# Shaping a nanobody against a DUF1330 protein

Our target was a DUF1330 domain-containing protein from Bacteroidota, possibly a single domain of a longer chain.

Target sequence: MNGNKTFLIVNAVPNMDDMASFQSYLSQIVGIFKQYGGSDFQRFKTVEQIMGQGGIKASAIVEFPNTDAIHQMYASEEFNALNDLRKKAYKQEVDLMICEAL

Starting nanobody: QVQLVESGGGMVQPGGSLRLSCAASGFTDDEYIDSWVRRAPGKGPEWVSVIELILDLASYADSVEGRFTISRDNAKNTLYLQMNSLKPEDTALYYCARLVFDDNEAIYYWGQGTQVTVSS

Here is the predicted structure of the unmutated complex.
């Protein structure tokens, strides 16, 4: 029952050729995050790749109450109803990582 | 109290130009995505241009690329759409839209639209 904070960390490459799908996905997924306890949604842009293979252009962090909440969201009808839209919104499969603060 | 108000529509001949404006007021959010969306008679909405300032990106539908330019004047709180080389198929009601991220919610705000008619 330790109170370590739980995060969903997202790394992505938005599809610049279909920004309509991209913004449509964002407009729906943020509410789904909140439905499952997500808070403090923050987005970041890659301004420069200093080391590594690179390619990620956008990242996000969302705090969740625990890992079970993220698993419930990932398994949910709402989240999975967006699978096709997500594929259009991004150039490649989005990285979704469940992380805990150290 | 937020409001988006479009202007600059009208009738123009093929090959002509128009500049649409969207004045934003009452918004306090620092993060948002602005769009121009058109609805032609008998058709669903088409996102013709999107500007995302955090990602420093603008994009256009294939049908308007090279002819339309989206821009924003922050000092005037105004979004623009410069439309050149207009065609009859560009005839539509044009809306500006703002997607904001507020308290872990994504909310669209829409203007009332401005009519663009391209005909001889």
């Amino acid at each position: 029952m330790n109170g370590n904070k739980t995060f969903l960390i997202v790394n992505a490459v938005p599809n610049m050729d279909d920004m309509a799908s991209f913004q449509s996905y964002l407009s729906q997924i943020v509410g789904i995050f909140k439905q499952y306890g997500g808070s403090d949604f923050q987005r970041f842009k890659t301004v420069e790749q200093i080391m590594g293979q690179g390619g990620i252009k956008a990242s996000a962090i969302v705090e969740f109450p625990n890992t079970d909440a993220i698993h419930q969201m990932y398994a949910s009808e709402e989240f999975n109803a967006l699978n096709d839209l997500r594929k259009k919104a991004y150039k490649q499969e989005v990285d979704l990582m469940i992380c805990e603060a150290l | 109290q937020v409001q988006l108000v479009e202007s600059g529509g009208g009738m123009v001949q093929p090959g002509g130009s128009l500049r649409l404006s969207c004045a934003a007021s009452g918004f306090t959010d620092d993060e948002y995505i602005d769009s121009w969306v058109r609805r032609a008679p008998g058709k669903g909405p088409e996102w013709v241009s999107v500007i995302e300032l955090i990602l420093d990106l603008a994009s256009y539908a294939d049908s308007v690329e090279g002819r339309f330019t989206i821009s924003r004047d922050n000092a005037k709180n105004t979004l623009y759409l410069q439309m050149n080389s207009l065609k009859p198929e560009d005839t539509a009601l044009y809306y500006c839209a703002r997607l904001v991220f507020d308290d872990n919610e994504a909310i669209y705000y829409w203007g009332q639209g401005t009519q663009v008619t391209v005909s001889s």

The site on the target combined a helical face running from Met19 to Lys34, loops around Met16 and Phe41, and a strand carrying Arg43 and Lys45. Residues are numbered sequentially along each chain, without an antibody numbering scheme.

All the structures were computed, so take every effect on binding as a prediction, never a measurement. Each trial made one or more swaps in the parent, meaning the best design up to that point.

## Trial 1

We began with glutamine in place of Ser35, a CDR1 residue that hydrogen-bonded to the target's Gln23. Should the binder carry this swap, its affinity was predicted to fall sharply. No reliable pose emerged, perhaps because the longer side chain lacked room.

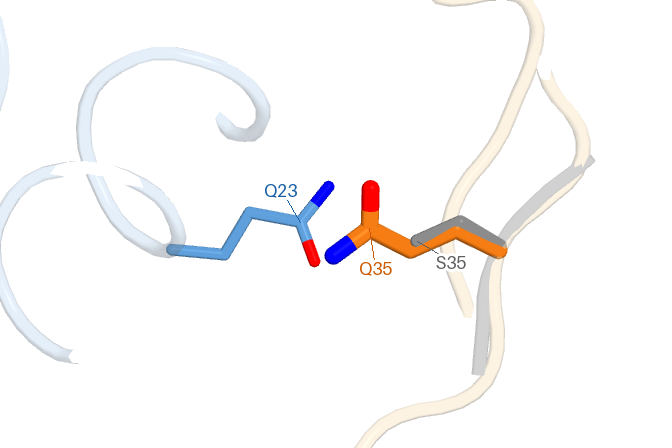
Glutamine (orange) in place of Ser35 (gray) near the target's Gln23 (blue), with the variant laid onto the parent's pose. Only one of the repeated predictions is pictured each time, with dashes for its possible hydrogen bonds; the description keeps to bonds found in a majority of the models.

## Trial 2

Next came glutamine in place of Glu31 in CDR1 and tyrosine in place of Leu99 in CDR3. The glutamate had formed a salt bridge with the target's Arg43, and the leucine had touched its Gln23 and Ser27. Our model estimated that the pair greatly diminished binding. The binder's placement became uncertain, and lost charge, added bulk or both could have been responsible.

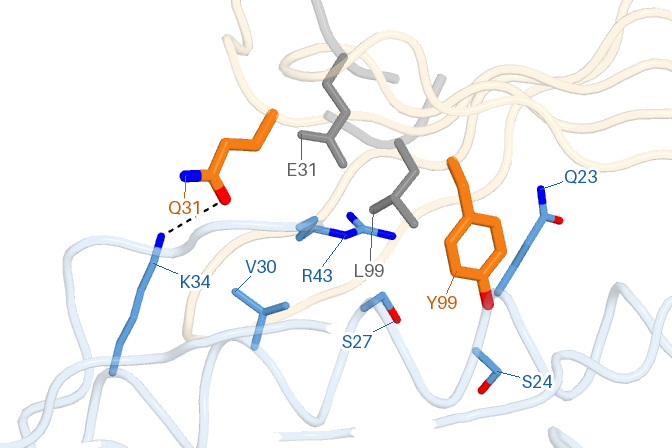
Tyrosine in place of Leu99 and glutamine in place of Glu31, with the target's Gln23, Ser27 and Arg43.

## Trial 3

Valine went in place of Ala106, a CDR3 residue resting against the target's Ser27. If this swap was made, binding was expected to be far poorer. The model found no convincing pose, suggesting little space for a branched side chain against the helix.

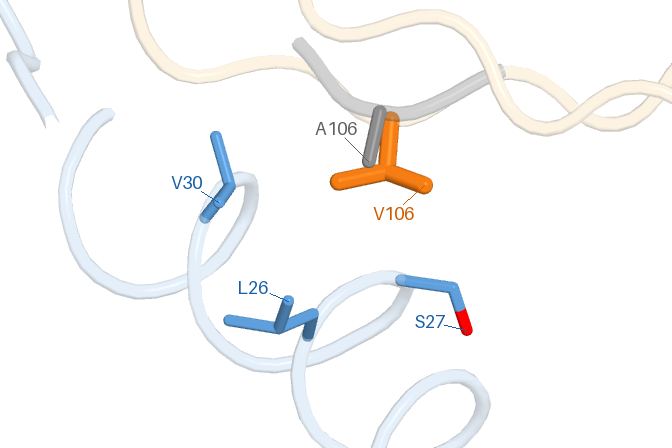
Valine in place of Ala106, laid onto the parent's pose beside the target's Leu26, Ser27 and Val30.

## Trial 4

In CDR2, alanine went in place of Leu57, which had touched the target's Met16 and Met19. Should the binder carry this swap, its affinity was predicted to rise sharply, and the variant became the parent.

Alanine still reached both methionines. The binder's Val50, Ile54 and Leu55 gained contacts with the target's Ala20, Lys45 and Met16, respectively, although its Glu52 and Asn104 lost some packing. The smaller side chain probably let CDR2 settle more snugly.

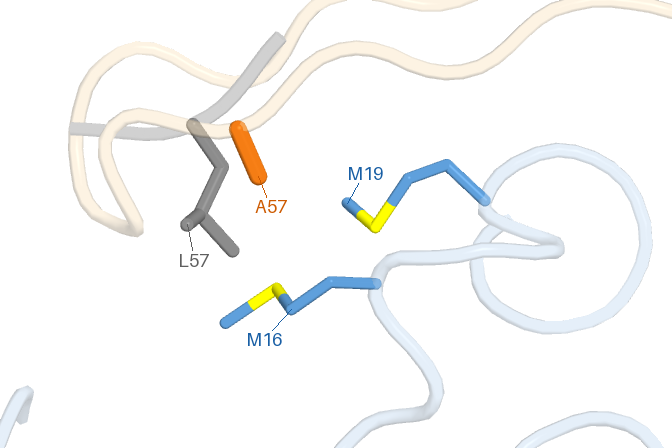
Alanine in place of Leu57, with the target's Met16 and Met19.

## Trial 5

Leucine went in place of Val50, the CDR2 residue lying against the target's Met19, Ala20 and Gln23. Our model estimated that this diminished binding. Leucine lost the Ala20 contact, and the binder's Ser59 lost its hydrogen bond to the target's Met19 backbone. The extra bulk may have nudged CDR2 out of position.

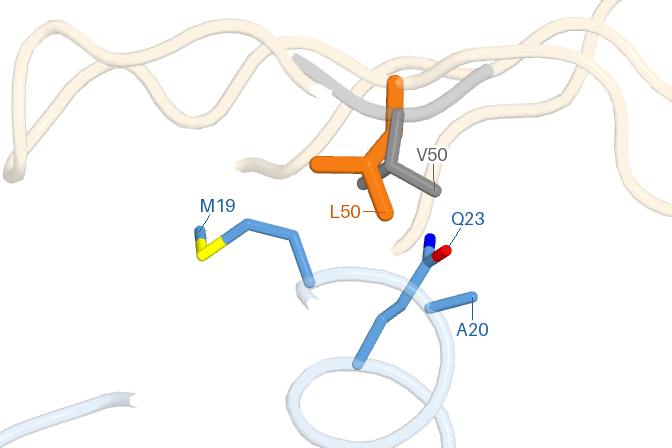
Leucine in place of Val50, with the target's Met19, Ala20 and Gln23.

## Trial 6

This trial put phenylalanine in place of Leu55 in CDR2 and aspartate in place of Asn104 in CDR3. The leucine had nestled among the target's Pro14, Met16, Phe22 and Lys45, while the asparagine had hydrogen-bonded to its backbone at Gly38 and Phe41. If both swaps were made, predicted binding was far poorer. No dependable pose remained, and the possible costs of a larger ring and a new charge could not be separated.

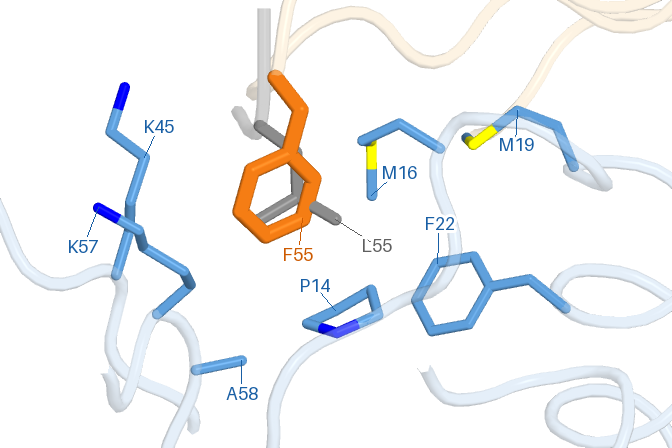
Phenylalanine in place of Leu55, with the target's Pro14, Met16, Phe22 and Lys45.

## Trial 7

Aspartate went in place of Tyr108, a CDR3 residue that lay across the target's Gln23 and Ser27 and hydrogen-bonded to that glutamine. Should the binder carry this swap, its affinity was expected to drop steeply. The complex could not be modeled with confidence. A short, charged side chain presumably offered neither the ring's surface nor its reach.

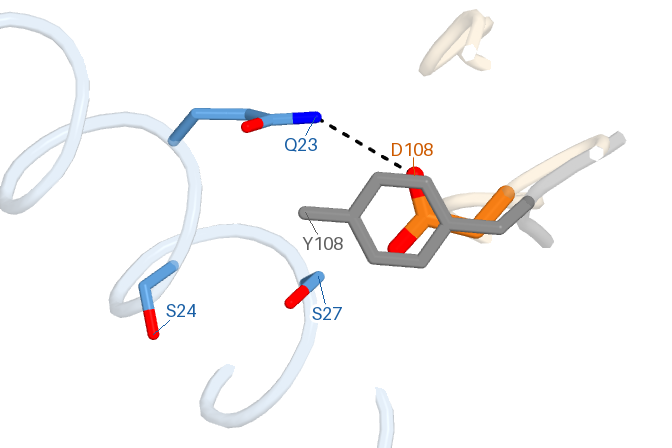
Aspartate in place of Tyr108, with the target's Gln23, Ser24 and Ser27.

## Trial 8

Back in CDR2, isoleucine went in place of Leu55, amid the target's Pro14, Met16, Phe22 and Lys45. Our model estimated that the swap weakened binding. Isoleucine traded the target's Lys45 for Met19, and the binder's Trp47 and Ser59 lost some packing. Since the isomers are similarly hydrophobic, shape seemed to matter here.

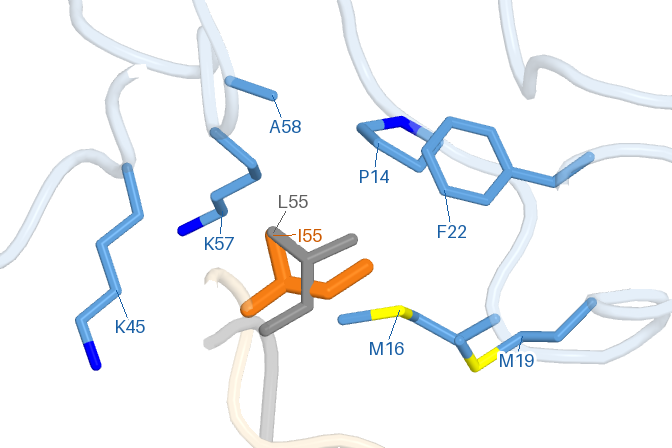
Isoleucine in place of Leu55, with the target's Pro14, Met16, Met19, Phe22 and Lys45.

## Trial 9

Lysine went in place of Ser59 in CDR2, which had touched the target's Asp17 and Met19 and hydrogen-bonded to the Met19 backbone. If this swap was made, binding was expected to be much poorer. No trustworthy pose appeared. Despite the nearby aspartate, lysine was probably too long for the spot.

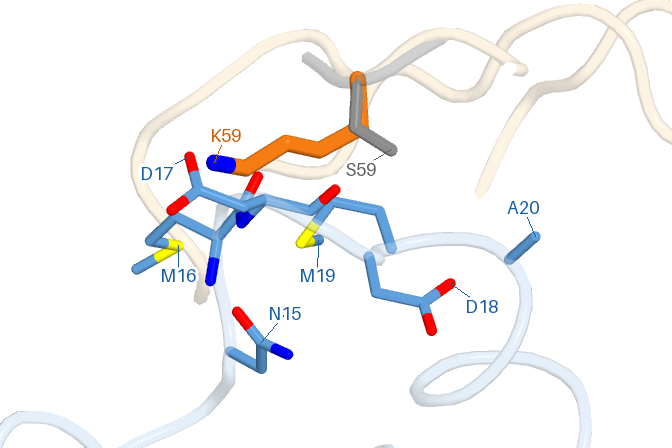
Lysine in place of Ser59, laid onto the parent's pose near the target's Asp17 and Met19.

## Trial 10

Glutamine then went in place of Leu55, the CDR2 contact with the target's Pro14, Met16, Phe22 and Lys45. Should the binder carry it, affinity was predicted to fall a long way. The pose became uncertain, plausibly because a polar amide was ill suited to this mostly oily patch.

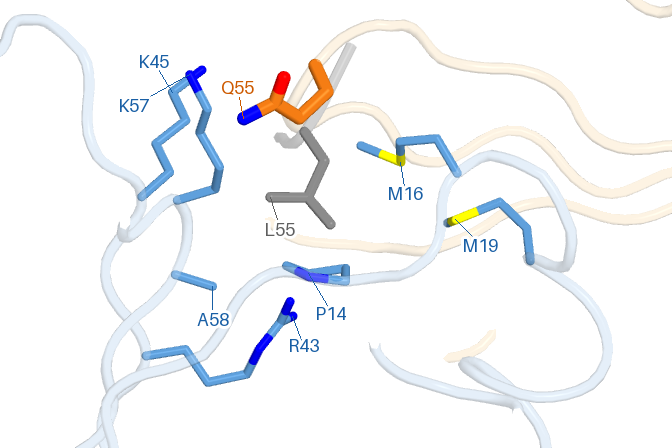
Glutamine in place of Leu55, with the target's Pro14, Met16, Met19 and Lys45.

## Trial 11

In CDR3, glutamine went in place of Leu99, which had leaned on the target's Gln23 and Ser27. Our model estimated that this greatly diminished binding.

Glutamine kept those contacts and added a hydrogen bond to the Gln23 backbone. However, the binder's Tyr108 lost its own bond to that residue, and its Phe101 lost touch with the target's Phe41. Those losses, plus the cost of burying an amide, may have outweighed the gain.

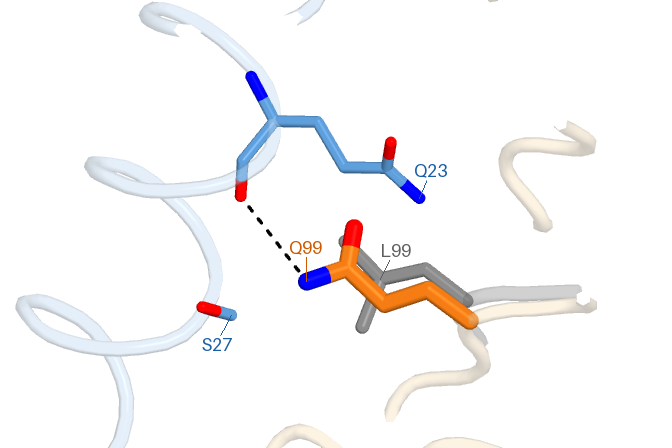
Glutamine in place of Leu99, with the target's Gln23 and Ser27.

## Trial 12

Here tryptophan went in place of both Glu52 in CDR2 and Ala106 in CDR3. The glutamate had formed a salt bridge with the target's Arg43, and the alanine had touched its Ser27. If both swaps were made, computed binding was far poorer, with no settled pose. The earlier valine result made crowding at binder position 106 plausible, but losing the salt bridge could also have mattered.

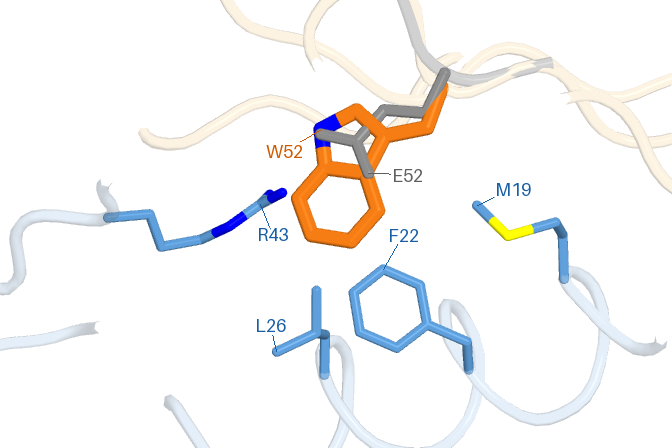
Tryptophan in place of Glu52, laid onto the parent's pose near the target's Met19, Phe22, Leu26 and Arg43.

## Trial 13

Aspartate went in place of Leu55, where CDR2 met the target's Pro14, Met16, Phe22 and Lys45. Should the binder carry this swap, its affinity was predicted to drop sharply. The model could not place the binder reliably. The neighboring lysine apparently could not compensate for putting a charge among nonpolar side chains.

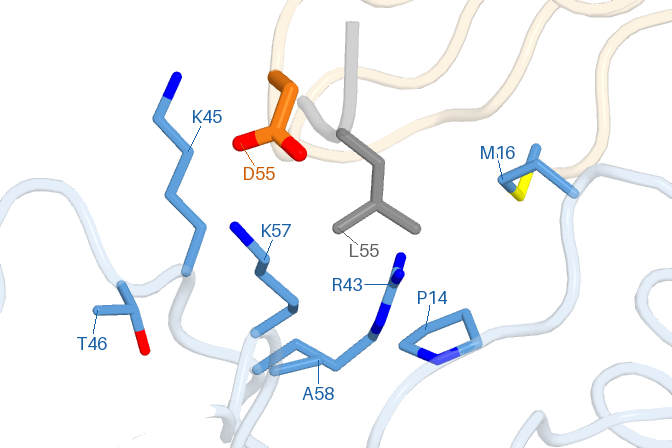
Aspartate in place of Leu55, with the target's Pro14, Met16, Lys45 and Lys57.

## Trial 14

Threonine in place of Ala58 in CDR2 came with glutamate in place of Asn104 in CDR3. The alanine had only grazed the target's Met16 and Met19, while the asparagine had bonded to its backbone at Gly38 and Phe41. Our model estimated that the pair diminished binding.

Threonine stayed peripheral. Glutamate exchanged the backbone bonds for a salt bridge with the target's Lys34, and the binder's Asp103 came close to the target's Asp40. Lost bonds and charge repulsion may have hurt, though neither swap was tested alone.

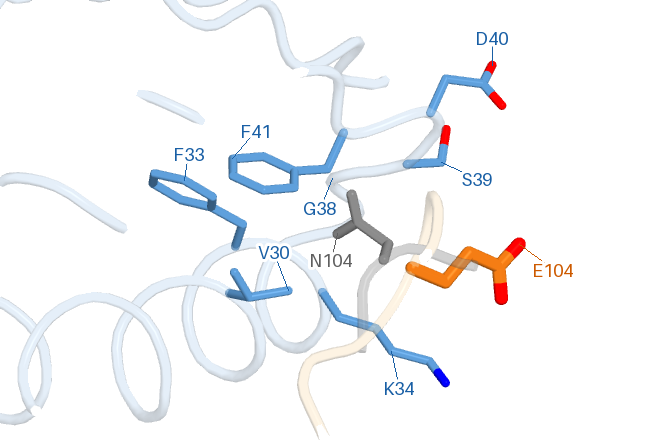
Glutamate in place of Asn104, with the target's Lys34, Gly38, Asp40 and Phe41.

## Trial 15

Tyrosine went in place of Phe101, the CDR3 ring seated against the target's Leu26, Val30 and Phe41. If this swap was made, binding was expected to be far poorer. No credible pose was found, probably because the added hydroxyl lacked space or a partner on this hydrophobic surface.

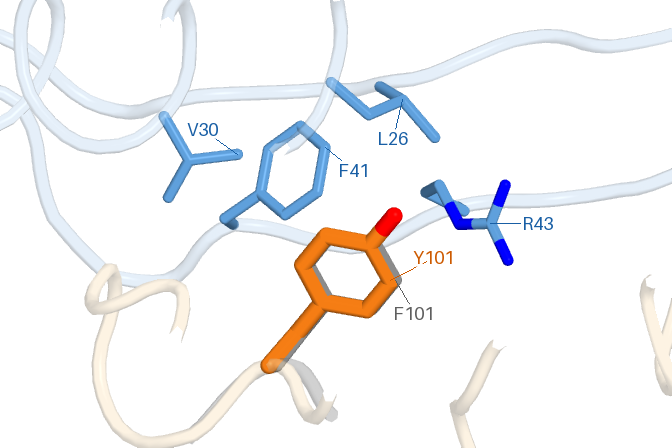
Tyrosine in place of Phe101, with the target's Leu26, Val30, Phe41 and Arg43.

## Trial 16

Alanine went in place of Ile54, a CDR2 residue that met the target's Lys45 through packing and a backbone hydrogen bond. Should the binder carry this swap, its affinity was predicted to climb steeply, and this variant became the parent.

The hydrogen bond survived while the packing disappeared. Over in CDR3, Asp103 gained a salt bridge and a backbone hydrogen bond with the target's Lys34. Trimming one loop may have helped another to seat, although the local contacts alone did not explain the gain.

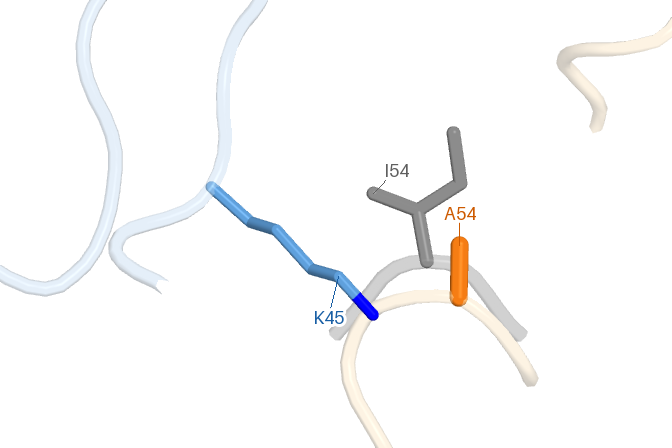
Alanine in place of Ile54, with the target's Lys45.

## Trial 17

Histidine went in place of Ser59, the CDR2 residue touching the target's Asp17 and bonded to its Met19 backbone. Our model estimated that this greatly weakened binding. As with lysine, the pose was unresolved, suggesting that the position needed serine's small size, its hydroxyl or both.

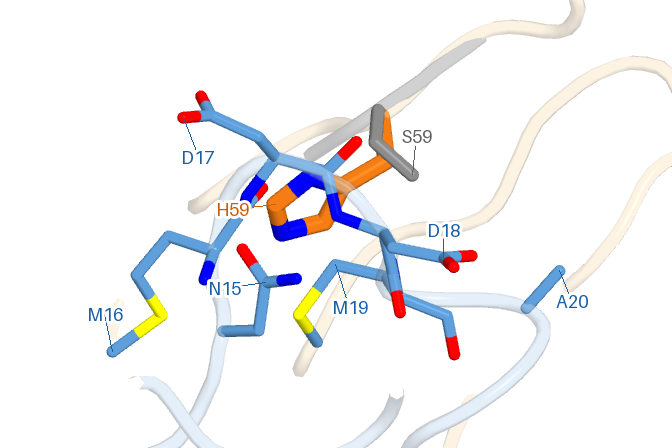
Histidine in place of Ser59, laid onto the parent's pose near the target's Asp17 and Met19.

## Trial 18

Isoleucine went in place of Val50, where CDR2 touched the target's Met19, Ala20 and Gln23. If this swap was made, predicted binding was far poorer. Isoleucine kept those contacts, while the binder's Ser59 lost touch with the target's Asp17. Crowding was plausible, as with leucine, but the contacts did not account for so large a drop.

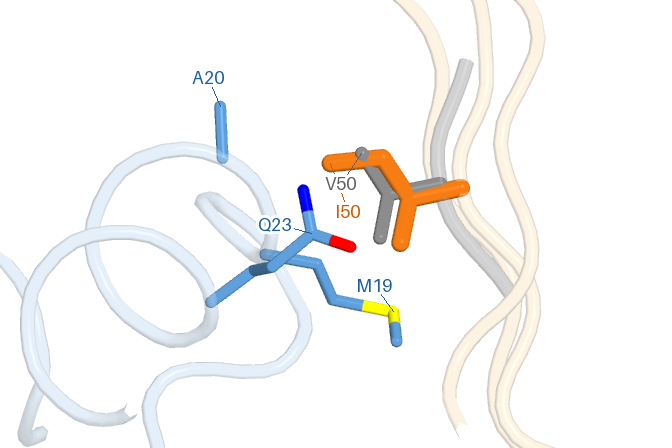
Isoleucine in place of Val50, with the target's Met19, Ala20 and Gln23.

## Trial 19

Aspartate in place of Glu31 in CDR1 came with glycine in place of Asp103 in CDR3. The old residues had formed salt bridges with the target's Arg43 and Lys34, respectively. Should the binder carry both swaps, its affinity was predicted to rise, and both were kept.

Asp31 preserved its bridge, while Gly103 gave up the lysine and bonded backbone to backbone with the target's Asp40 and Phe41. The binder's Ile33, Phe101 and Ala106 gained packing, although its Asn104 lost contacts. Glycine's flexibility may have allowed the backbone pairing, but the credit could not be assigned to either swap alone.

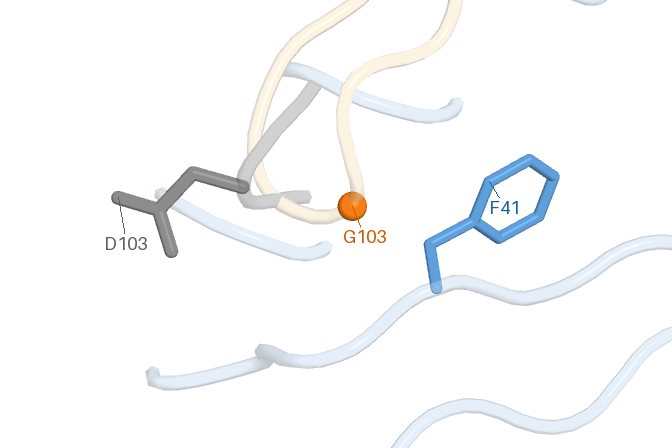
Glycine in place of Asp103 beside the target's Phe41, with the old binder laid onto the new pose.

## What this target wants from a binder

The best design overall carried alanine in place of both Ile54 and Leu57, aspartate in place of Glu31 and glycine in place of Asp103. Its predicted binding was far better than the starting design's, and its interface was modeled with confidence.

Final nanobody: QVQLVESGGGMVQPGGSLRLSCAASGFTDDDYIDSWVRRAPGKGPEWVSVIELALDAASYADSVEGRFTISRDNAKNTLYLQMNSLKPEDTALYYCARLVFDGNEAIYYWGQGTQVTVSS

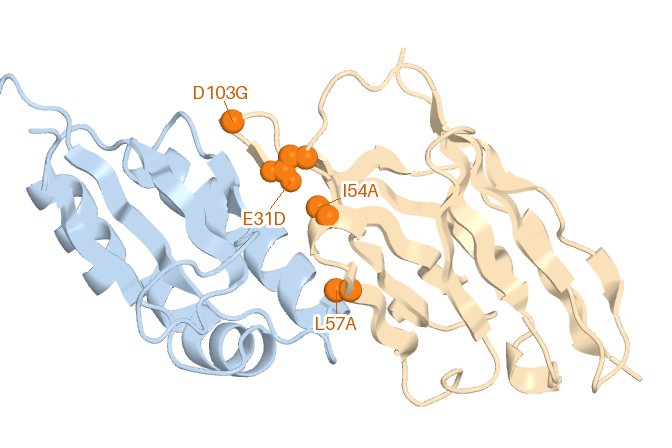
The whole final complex, with the target in pale blue, the binder in pale orange and side chains that differ from the start as orange spheres.

So what should we take away? The predictions favored closely fitted hydrophobic side chains: Leu55 against the target's Met16 and Phe22, Phe101 against its Leu26, Val30 and Phe41, and Leu99 and Tyr108 over its Gln23 and Ser27. Around these they favored compact binder residues, namely valine at 50, serine at 59 and alanine at 54, 57 and 106.

The favored design also set Asp31 and Glu52 against the target's Arg43 and Glu105 against its Lys34, with Gly103 and Asn104 bonding to its backbone around Asp40. None of those binder positions was tested alone, so their individual worth remained less certain.

The predictions argued against extra bulk at the compact positions, added polarity at 55, 99 or 101, and a short acid at 108. Even isoleucine in place of Leu55 or Val50 lowered predicted binding, so on this surface they favored matching shape as carefully as chemistry.